Side-chain swaps in a nanobody against a bacterial metal-binding protein

The target is a bacterial metal-binding protein with the sequence: MTQPAKIYHHAYFTNQQIADLIQSQAITIGGNKNLKIYGTLKCKSGKRMKRKNRVFFKSEQDAIACGYRPCGNCMRQAYLNNNSAKTD

The starting nanobody, numbered sequentially along its chain, is: QVQLQESGGGLEQPGGSLRLSCATSGVTFDADILGWYRQAPGKQRELVATFVNGSRIRYADFVEGRFTISRDNAKNTVYLQMNGLRPEDTAVYYCHALSSEPTRPPPYNYWGQGTQVTVSS

Predicted complex (target, then binder):
């Protein structure tokens, strides 16, 4: 059985704790909890996001399991695939 | 009730050793961040050593190889072996567990009551 997907809310972790989690690969994906959009950790939209809205995931699969959709900018191919599946 | 319980503090001489223990329960042993912080009088709480994601270990620079964090899965206990103690290590040492809950905030965030370590000058 798979474990439930984890969502890391930036508001409750220090920046160093997030950096450590990224280095350990517990975190590879960022997201915006208000918009329910996920993207790469280097996405420019993430840099301008308020800390209270910023979340992190271990993987793209975890973000999807939590109901997040790919960012149209930094996750372009996943975004296009996701929109195609929804029109089906 | 009590989610983290520190013990093992005390008074030591410079160059001495102490071993701190943190008894955990249930969810705290599996936390994403589980380790030790310290706070000297008039200073902010600072990292000493921690497990990250259950396996990666991070030490603060001031540890300089003198302290070792370890864990005992059978006892759900985290340890801090402190060797080469110096007067500047004098502080209250806290066990800290921080984890994310799936799909809900806030994360589990626990601190112990602290154990005093005093190194004479």
């Amino acid at each position: 059985m798979t474990q439930p997907a984890k969502i890391y809310h930036h508001a409750y972790f220090t920046n160093q704790q997030i950096a450590d989690l990224i280095q350990s690969q517990a975190i590879t994906i960022g997201g915006n909890k208000n918009l329910k959009i996920y993207g790469t950790l280097k996405c420019k939209s993430g840099k301008r996001m308020k800390r209270k809205n910023r979340v992190f995931f271990k993987s793209e699969q975890d973000a999807i399991a939590c109901g997040y959709r790919p960012c149209g900018n930094c996750m372009r191919q996943a975004y296009l695939n996701n929109n195609s599946a929804k029109t089906d | 009730q009590v989610q983290l319980q520190e013990s093992g503090g005390g008074l030591e001489q410079p160059g001495g050793s102490l071993r701190l223990s943190c008894a955990t329960s249930g969810v705290t042993f599996d936390a994403d961040i589980l380790g030790w912080y310290r706070q000297a009088p008039g200073k902010q709480r600072e990292l000493v050593a921690t497990f990250v994601n259950g396996s990666r270990i991070r030490y603060a620079d001031f540890v300089e190889g003198r302290f070792t964090i370890s864990r005992d899965n059978a006892k759900n206990t985290v340890y801090l072996q402190m060797n080469g103690l110096r007067p500047e290590d004098t502080a209250v040492y806290y066990c800290h567990a921080l984890s994310s809950e799936p799909t809900r905030p806030p994360p589990y965030n626990y601190w112990g009551q602290g154990t005093q370590v005093t190194v004479s000058s």

All structures and binding effects reported here come from prediction, not measurement.

1. S99N+P107M, within CDR3 of the binder, is predicted to strongly disfavor binding. In the starting design, S99 only grazes target K6 and F13, while P107 rests against target Y12. The variant cannot be placed on the target with confidence, so its contacts are unknown. Replacing a rigid proline with flexible methionine may unsettle the loop, but the effects of the swaps cannot be separated. The starting design remains the current lead.

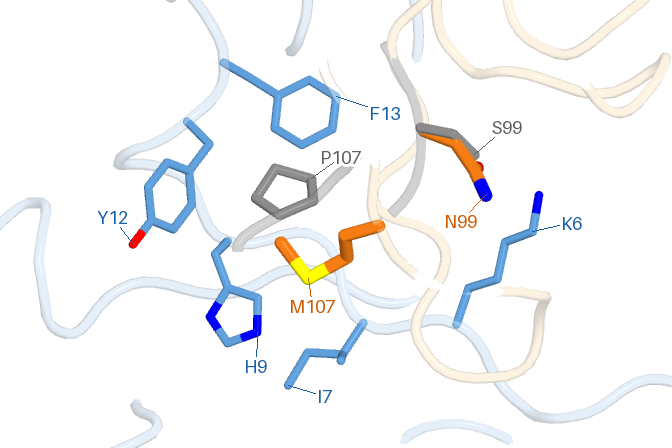
S99N+P107M is laid onto the earlier design's pose near target K6, Y12 and F13, with old side chains gray, new ones orange and target residues blue. In every panel, a dashed line is a polar contact in that particular model; the text follows the consensus of the predictions, so the two can differ.

2. In the D32S+R56S variant, predicted recognition of the target is far poorer than in the current lead. Binder D32, in CDR1, forms a salt bridge with target K6 and both hydrogen-bonds to and packs against target Y8. Binder R56, in CDR2, hydrogen-bonds to target Q23 and lies against Q23 and S24. No reliable pose emerges with the serines, which plausibly lack the charge and reach to maintain these contacts. Neither swap is kept.

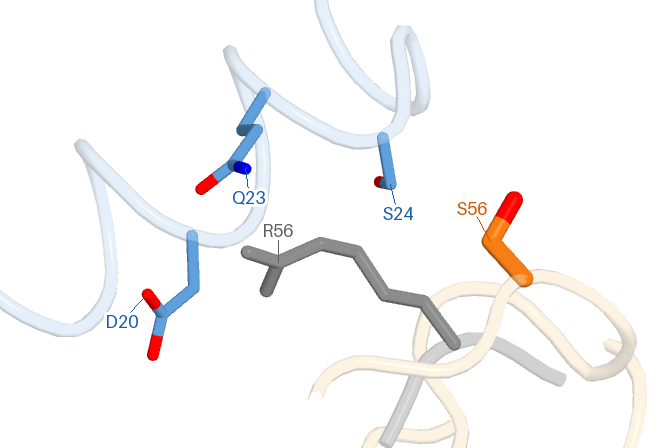
R56S is shown beside target D20, Q23 and S24.

3. R56Y is predicted to give a much better binder. Tyrosine gives up the arginine's hydrogen bond to target Q23, but keeps the packing on Q23 and S24 and extends it to D20. A broad aromatic ring appears to cover this helical surface better than a flexible charged chain does. This design becomes the current lead.

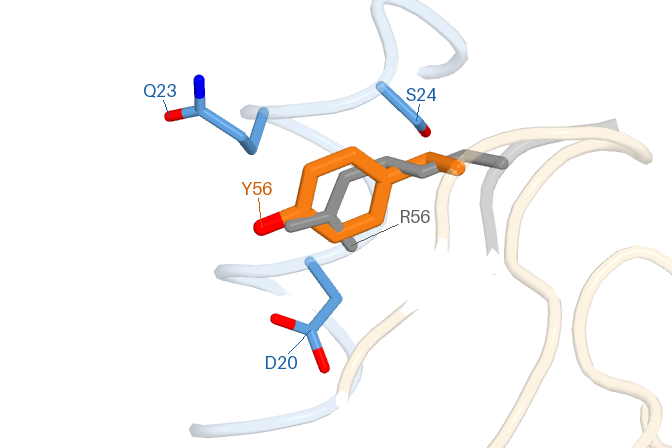
R56Y is shown with target D20, Q23 and S24.

4. With D32P+P107L, modelled recognition of the target is far poorer. The swaps remove the carboxylate that engages target K6 and Y8, along with the CDR3 proline that sits on target Y12. The resulting pose is too uncertain to yield contacts. Moving a proline's backbone constraint into one loop and out of another could also distort both, although neither swap can be blamed individually. The current lead stands.

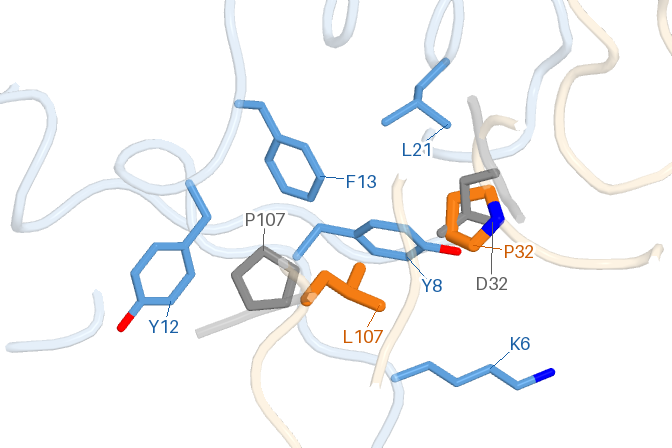
D32P+P107L is shown near target K6, Y8 and Y12.

5. N53G+S100V, spanning CDR2 and CDR3, is predicted to favor binding. In the current lead, binder N53 hydrogen-bonds to the backbone of target S24 and packs on S24 and A26, whereas glycine only brushes L21, S24 and A26. Binder S100 hydrogen-bonds to the backbone of target I7 and contacts Y8; valine instead packs against K6, Y8 and F13. The hydrogen bond from framework Y37 to target Q17 also disappears. Nonpolar contact with the aromatic rings and the lysine's aliphatic stem may outweigh the polar losses, but glycine could contribute too. Both swaps enter the current lead.

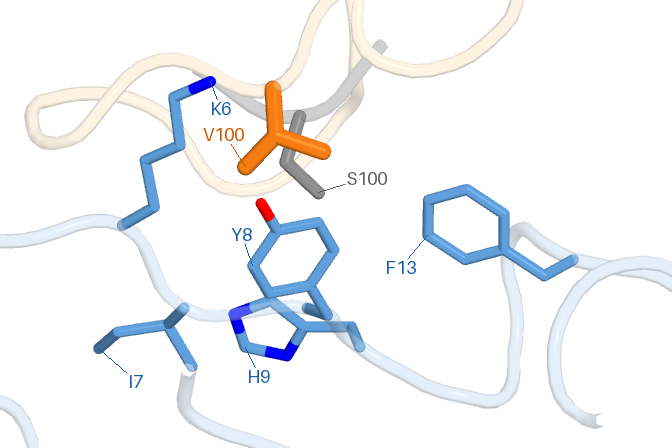
S100V is shown among target K6, I7, Y8 and F13.

6. In the P102I variant, predicted recognition is about equal to that of the current lead. Proline and isoleucine at this CDR3 position both pack against target P4, A5 and K6. This loop near the target's N terminus seems to accept either nonpolar side chain, with no evident need for the proline ring. P102 is retained.

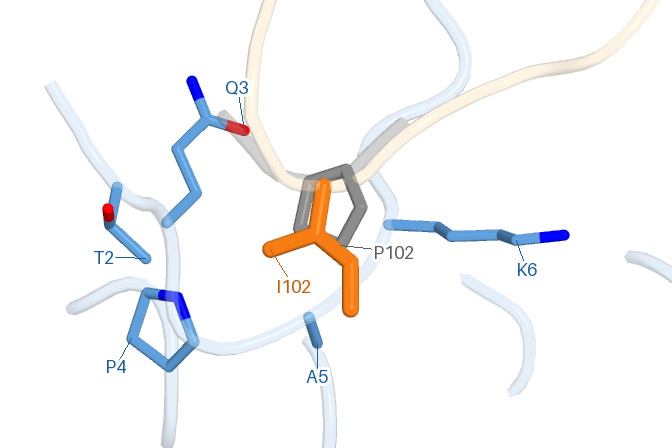
P102I is shown alongside target P4, A5 and K6.

7. G53L+P105L is expected to give a worse binder. In CDR2, leucine packs on target A26 in place of the glycine's glancing contacts with L21, S24 and A26. In CDR3, P105 touches target H9, and leucine reaches both H9 and Y12. The added packing does not explain the decline. Losing the backbone freedom of glycine or the rigidity of proline might be responsible, and neither swap is adopted.

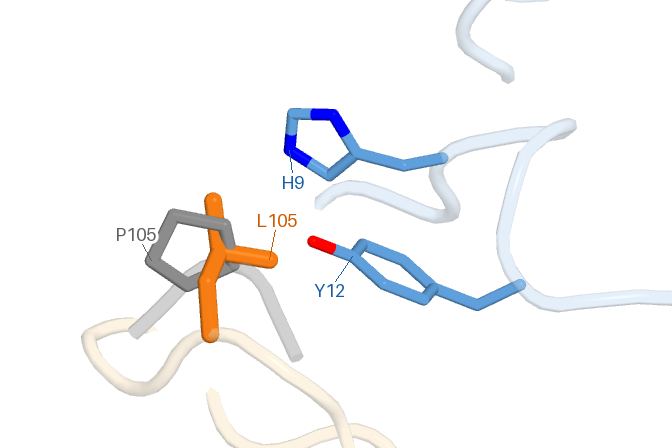
P105L is shown next to target H9 and Y12.

8. With S99E, computed recognition of the target is essentially intact. Binder S99 has no persistent target contact in the current lead, while glutamate forms a salt bridge with target K6. That lysine already pairs with binder D32, so another acid may add too little to repay the cost of shedding water. The swap is not carried forward.

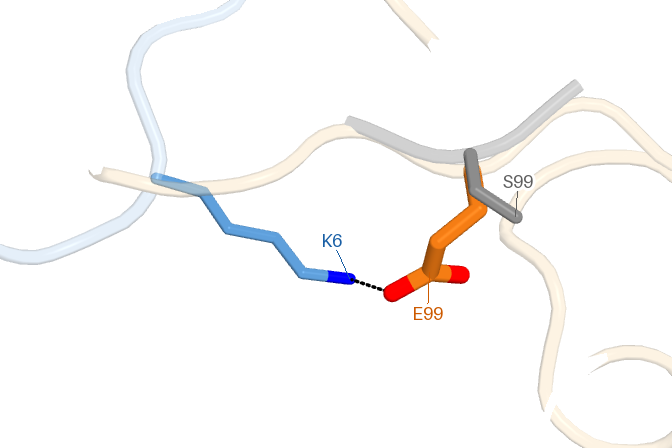
S99E is shown with target K6.

9. Y56S, within CDR2 of the binder, is predicted to disfavor binding. Tyrosine covers target D20, Q23 and S24, but serine makes only faint contact with S24. Binder P105 also loses its packing on target H9. Both side chains carry a hydroxyl, so this single swap suggests that the ring's size and reach are what suit the helix. Y56 stays.

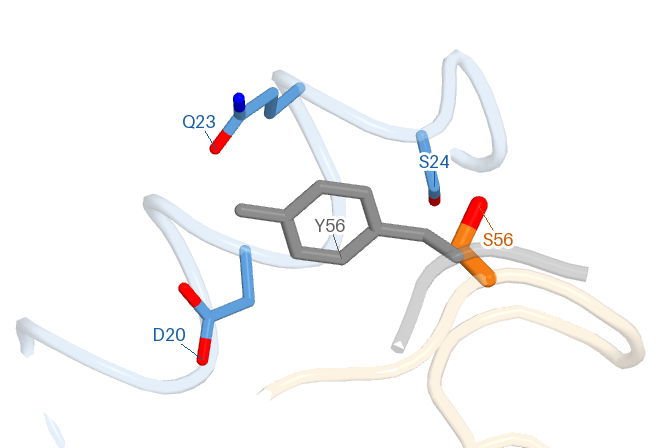
Y56S is shown against target D20, Q23 and S24.

10. In the I33V+R58N variant, predicted recognition falls far below that of the current lead. Binder I33, in CDR1, packs on target F13 and Q17, and the shorter valine holds no lasting contact. Binder R58 packs on target D20 and forms a salt bridge with it; asparagine keeps the packing but offers only a neutral hydrogen bond. Lost nonpolar contact and lost charge pairing are both plausible causes, and their shares are unresolved. Both original residues remain.

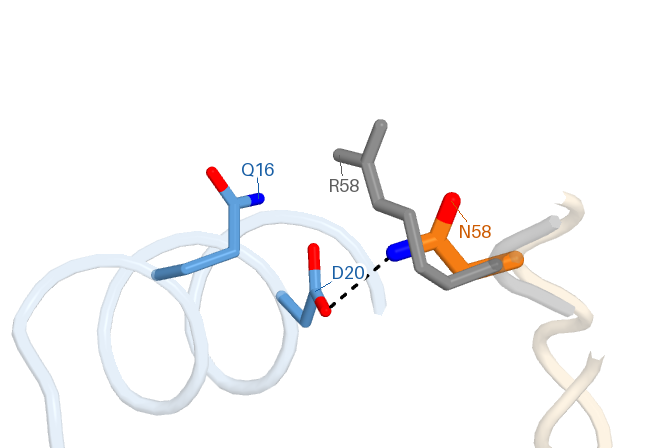
R58N is shown near target Q16 and D20.

11. T103G+P105D, both in CDR3, is predicted to give a better binder. Binder T103 has no stable target contact, and glycine lightly touches target Q3 and A5. At position 105, the proline's packing on target H9 gives way to an aspartate that packs on Y12 and hydrogen-bonds to it. Framework Y37 regains its hydrogen bond to target Q17. A carboxylate is a good acceptor for a tyrosine hydroxyl, and glycine may help the loop settle, but neither effect is isolated. This design becomes the current lead.

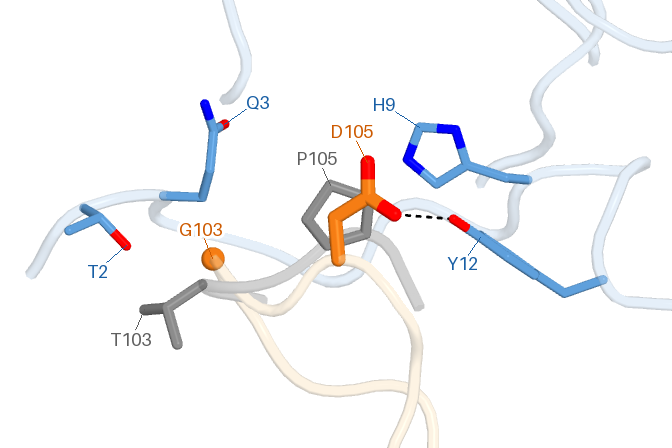
T103G+P105D is shown with target Q3, H9 and Y12.

12. With D105E, modelled recognition of the target is about the same. Glutamate preserves the aspartate's hydrogen bond and packing with target Y12, and its extra length adds packing on target H9 and a salt bridge with target K33. These additions bring no clear gain, perhaps because a longer side chain gives up more freedom on binding. D105 is retained.

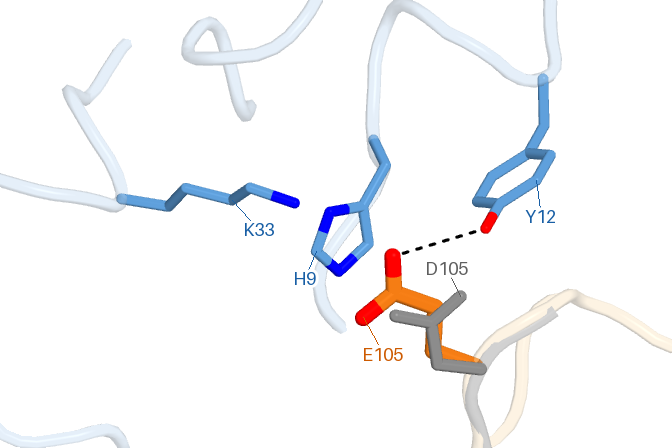
D105E is shown among target H9, Y12 and K33.

13. S55K, within CDR2, has a neutral predicted influence on binding. Neither serine nor lysine makes sustained contact with the target. The position probably faces solvent, where added length and positive charge are easily accommodated. The current lead is unchanged.

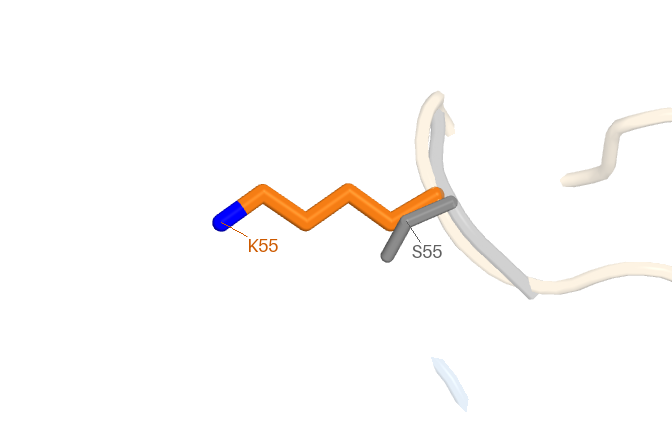
S55K is shown with no target residue close enough to be drawn.

14. In the Y56D+P102N variant, predicted recognition is poorer than in the current lead. Aspartate at binder position 56 keeps the tyrosine's packing on target S24 but loses D20 and Q23, and it brings a negative charge near the acidic D20. Binder P102 packs on target A5 and K6, while asparagine packs on P4 and A5 and hydrogen-bonds to the backbone of P4 and K6. The salt bridge from binder D32 to target K6 is lost. The new hydrogen bonds apparently fail to offset these losses, and neither swap is kept.

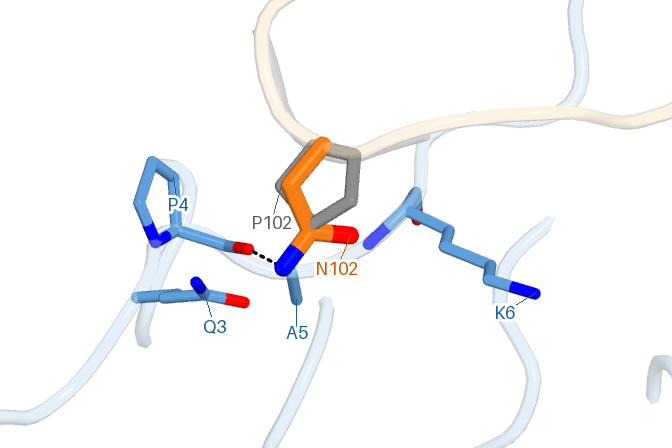
P102N is shown beside target P4, A5 and K6.

15. T28S+D105E is expected to bind about as well as the current lead. Binder position 28, in CDR1, has no regular target contact as either threonine or serine. E105 again keeps the interactions with target Y12 and adds contacts with target H9 and K33. The result matches D105E alone, suggesting that T28S matters little. Neither swap is carried forward.

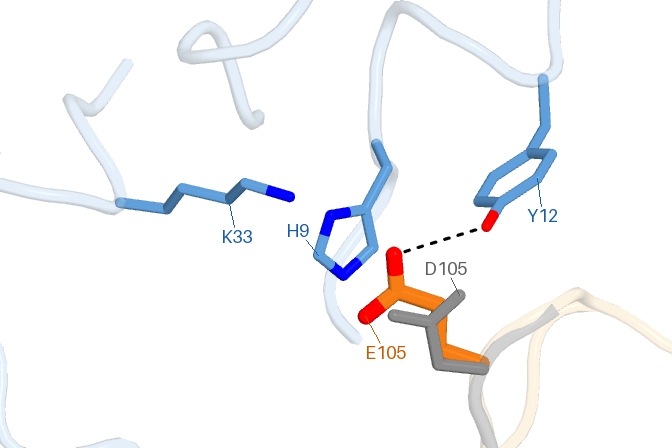
D105E is shown with target H9, Y12 and K33.

16. With Y56D+P102Y, computed recognition of the target is far poorer. Binder D56 again contacts only target S24, and Y102 packs on target P4 in place of the proline's A5 and K6. Binder H96 gains a hydrogen bond to target Q17, but D32 loses its salt bridge with target K6 and D105 its packing on target Y12. Since the decline exceeds that of Y56D+P102N, tyrosine seems less suitable than asparagine at position 102 in this background, possibly because its bulk shifts the loop. The current lead stands.

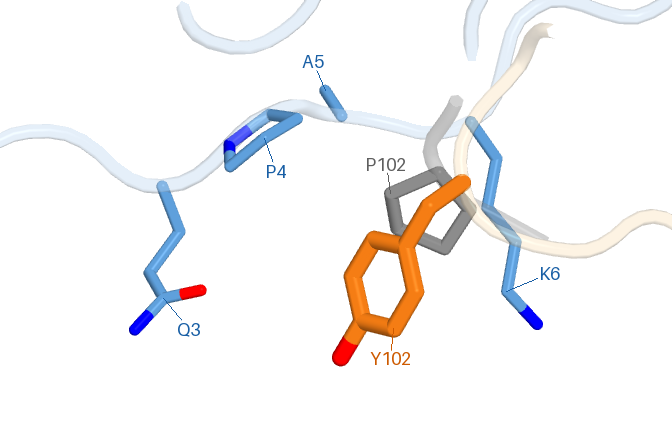
P102Y is shown near target P4, A5 and K6.

17. D32N, within CDR1 of the binder, is predicted to disfavor binding. Aspartate forms the salt bridge with target K6 and the hydrogen bond and packing with target Y8, whereas asparagine maintains no target contact. The hydrogen bond from binder Y37 to target Q17 is lost as well. Because the side chains are almost the same size, the negative charge is probably what holds this position in place. D32 stays.

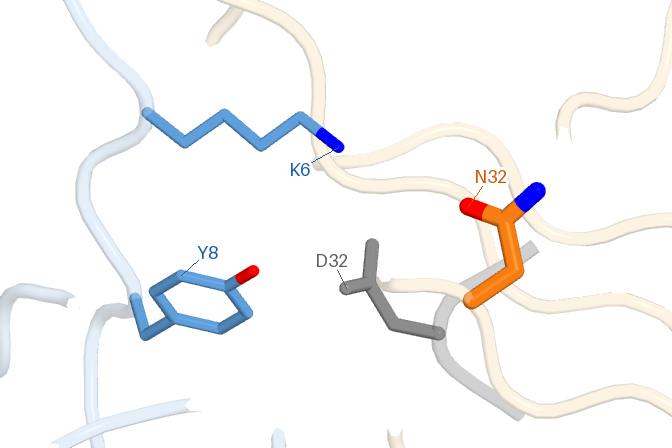
D32N is shown with target K6 and Y8.

18. In the L34I+D105E variant, predicted recognition roughly equals that of the current lead. Neither leucine nor isoleucine at CDR1 position 34 consistently touches the target. E105 once more keeps the aspartate's hold on target Y12 and reaches target H9 and K33, while binder Y37 loses its hydrogen bond to target Q17. That bond does not appear decisive here, and neither swap is adopted.

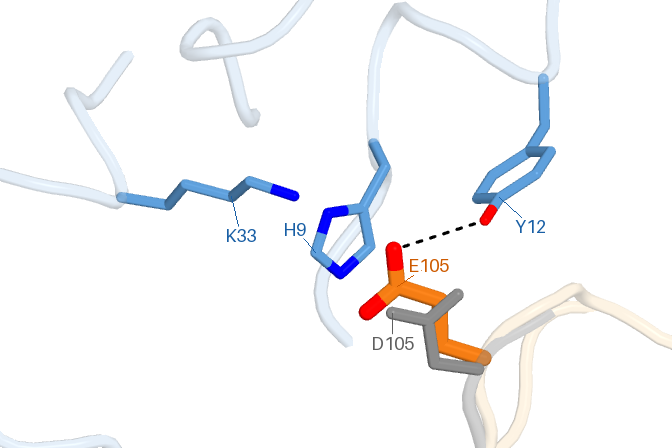
D105E is shown next to target H9, Y12 and K33.

The best design overall is design 11, which carries N53G+R56Y+S100V+T103G+P105D. It is predicted to bind far better than the starting nanobody, and its interface is modelled with confidence. Its sequence is: QVQLQESGGGLEQPGGSLRLSCATSGVTFDADILGWYRQAPGKQRELVATFVGGSYIRYADFVEGRFTISRDNAKNTVYLQMNGLRPEDTAVYYCHALSVEPGRDPPYNYWGQGTQVTVSS

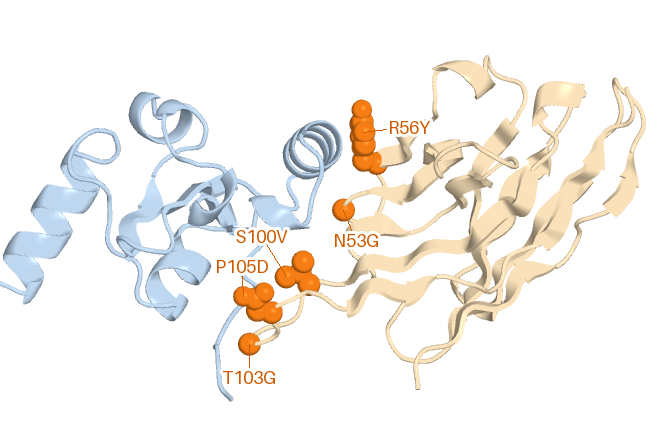
The final complex is shown with the target pale blue, the binder pale orange and the side chains that differ from the start as orange spheres.

On the target's helical surface, the predictions favor a broad aromatic side chain at binder position 56, covering target D20, Q23 and S24. Beside it, they favor keeping R58 paired with target D20 and I33 against target Q17, although these were changed only together. Binder V52 on target D20 and L21, L98 on target F13 and Y37 at target Q17 also contribute contacts, but were never swapped.

At the target's N-terminal loop, the predictions favor an acid at binder position 32 for target K6 and Y8, and accept proline or isoleucine at position 102. The favored design also has a small nonpolar V100 against target K6, Y8 and F13, and glycines at 53 and 103, all introduced in paired swaps. Around target Y12, it places an acid at 105, where aspartate and glutamate fare alike, followed by P106 and P107.

The predictions argue against neutralizing D32 or shrinking Y56. Paired swaps also counsel caution about replacing P107, shortening I33 and R58, introducing leucines at 53 and 105, or placing a bulky aromatic at 102. Extra salt bridges from positions 99 and 105 bring no clear predicted gain, and neither do the swaps tried at the noncontacting positions 28, 34 and 55.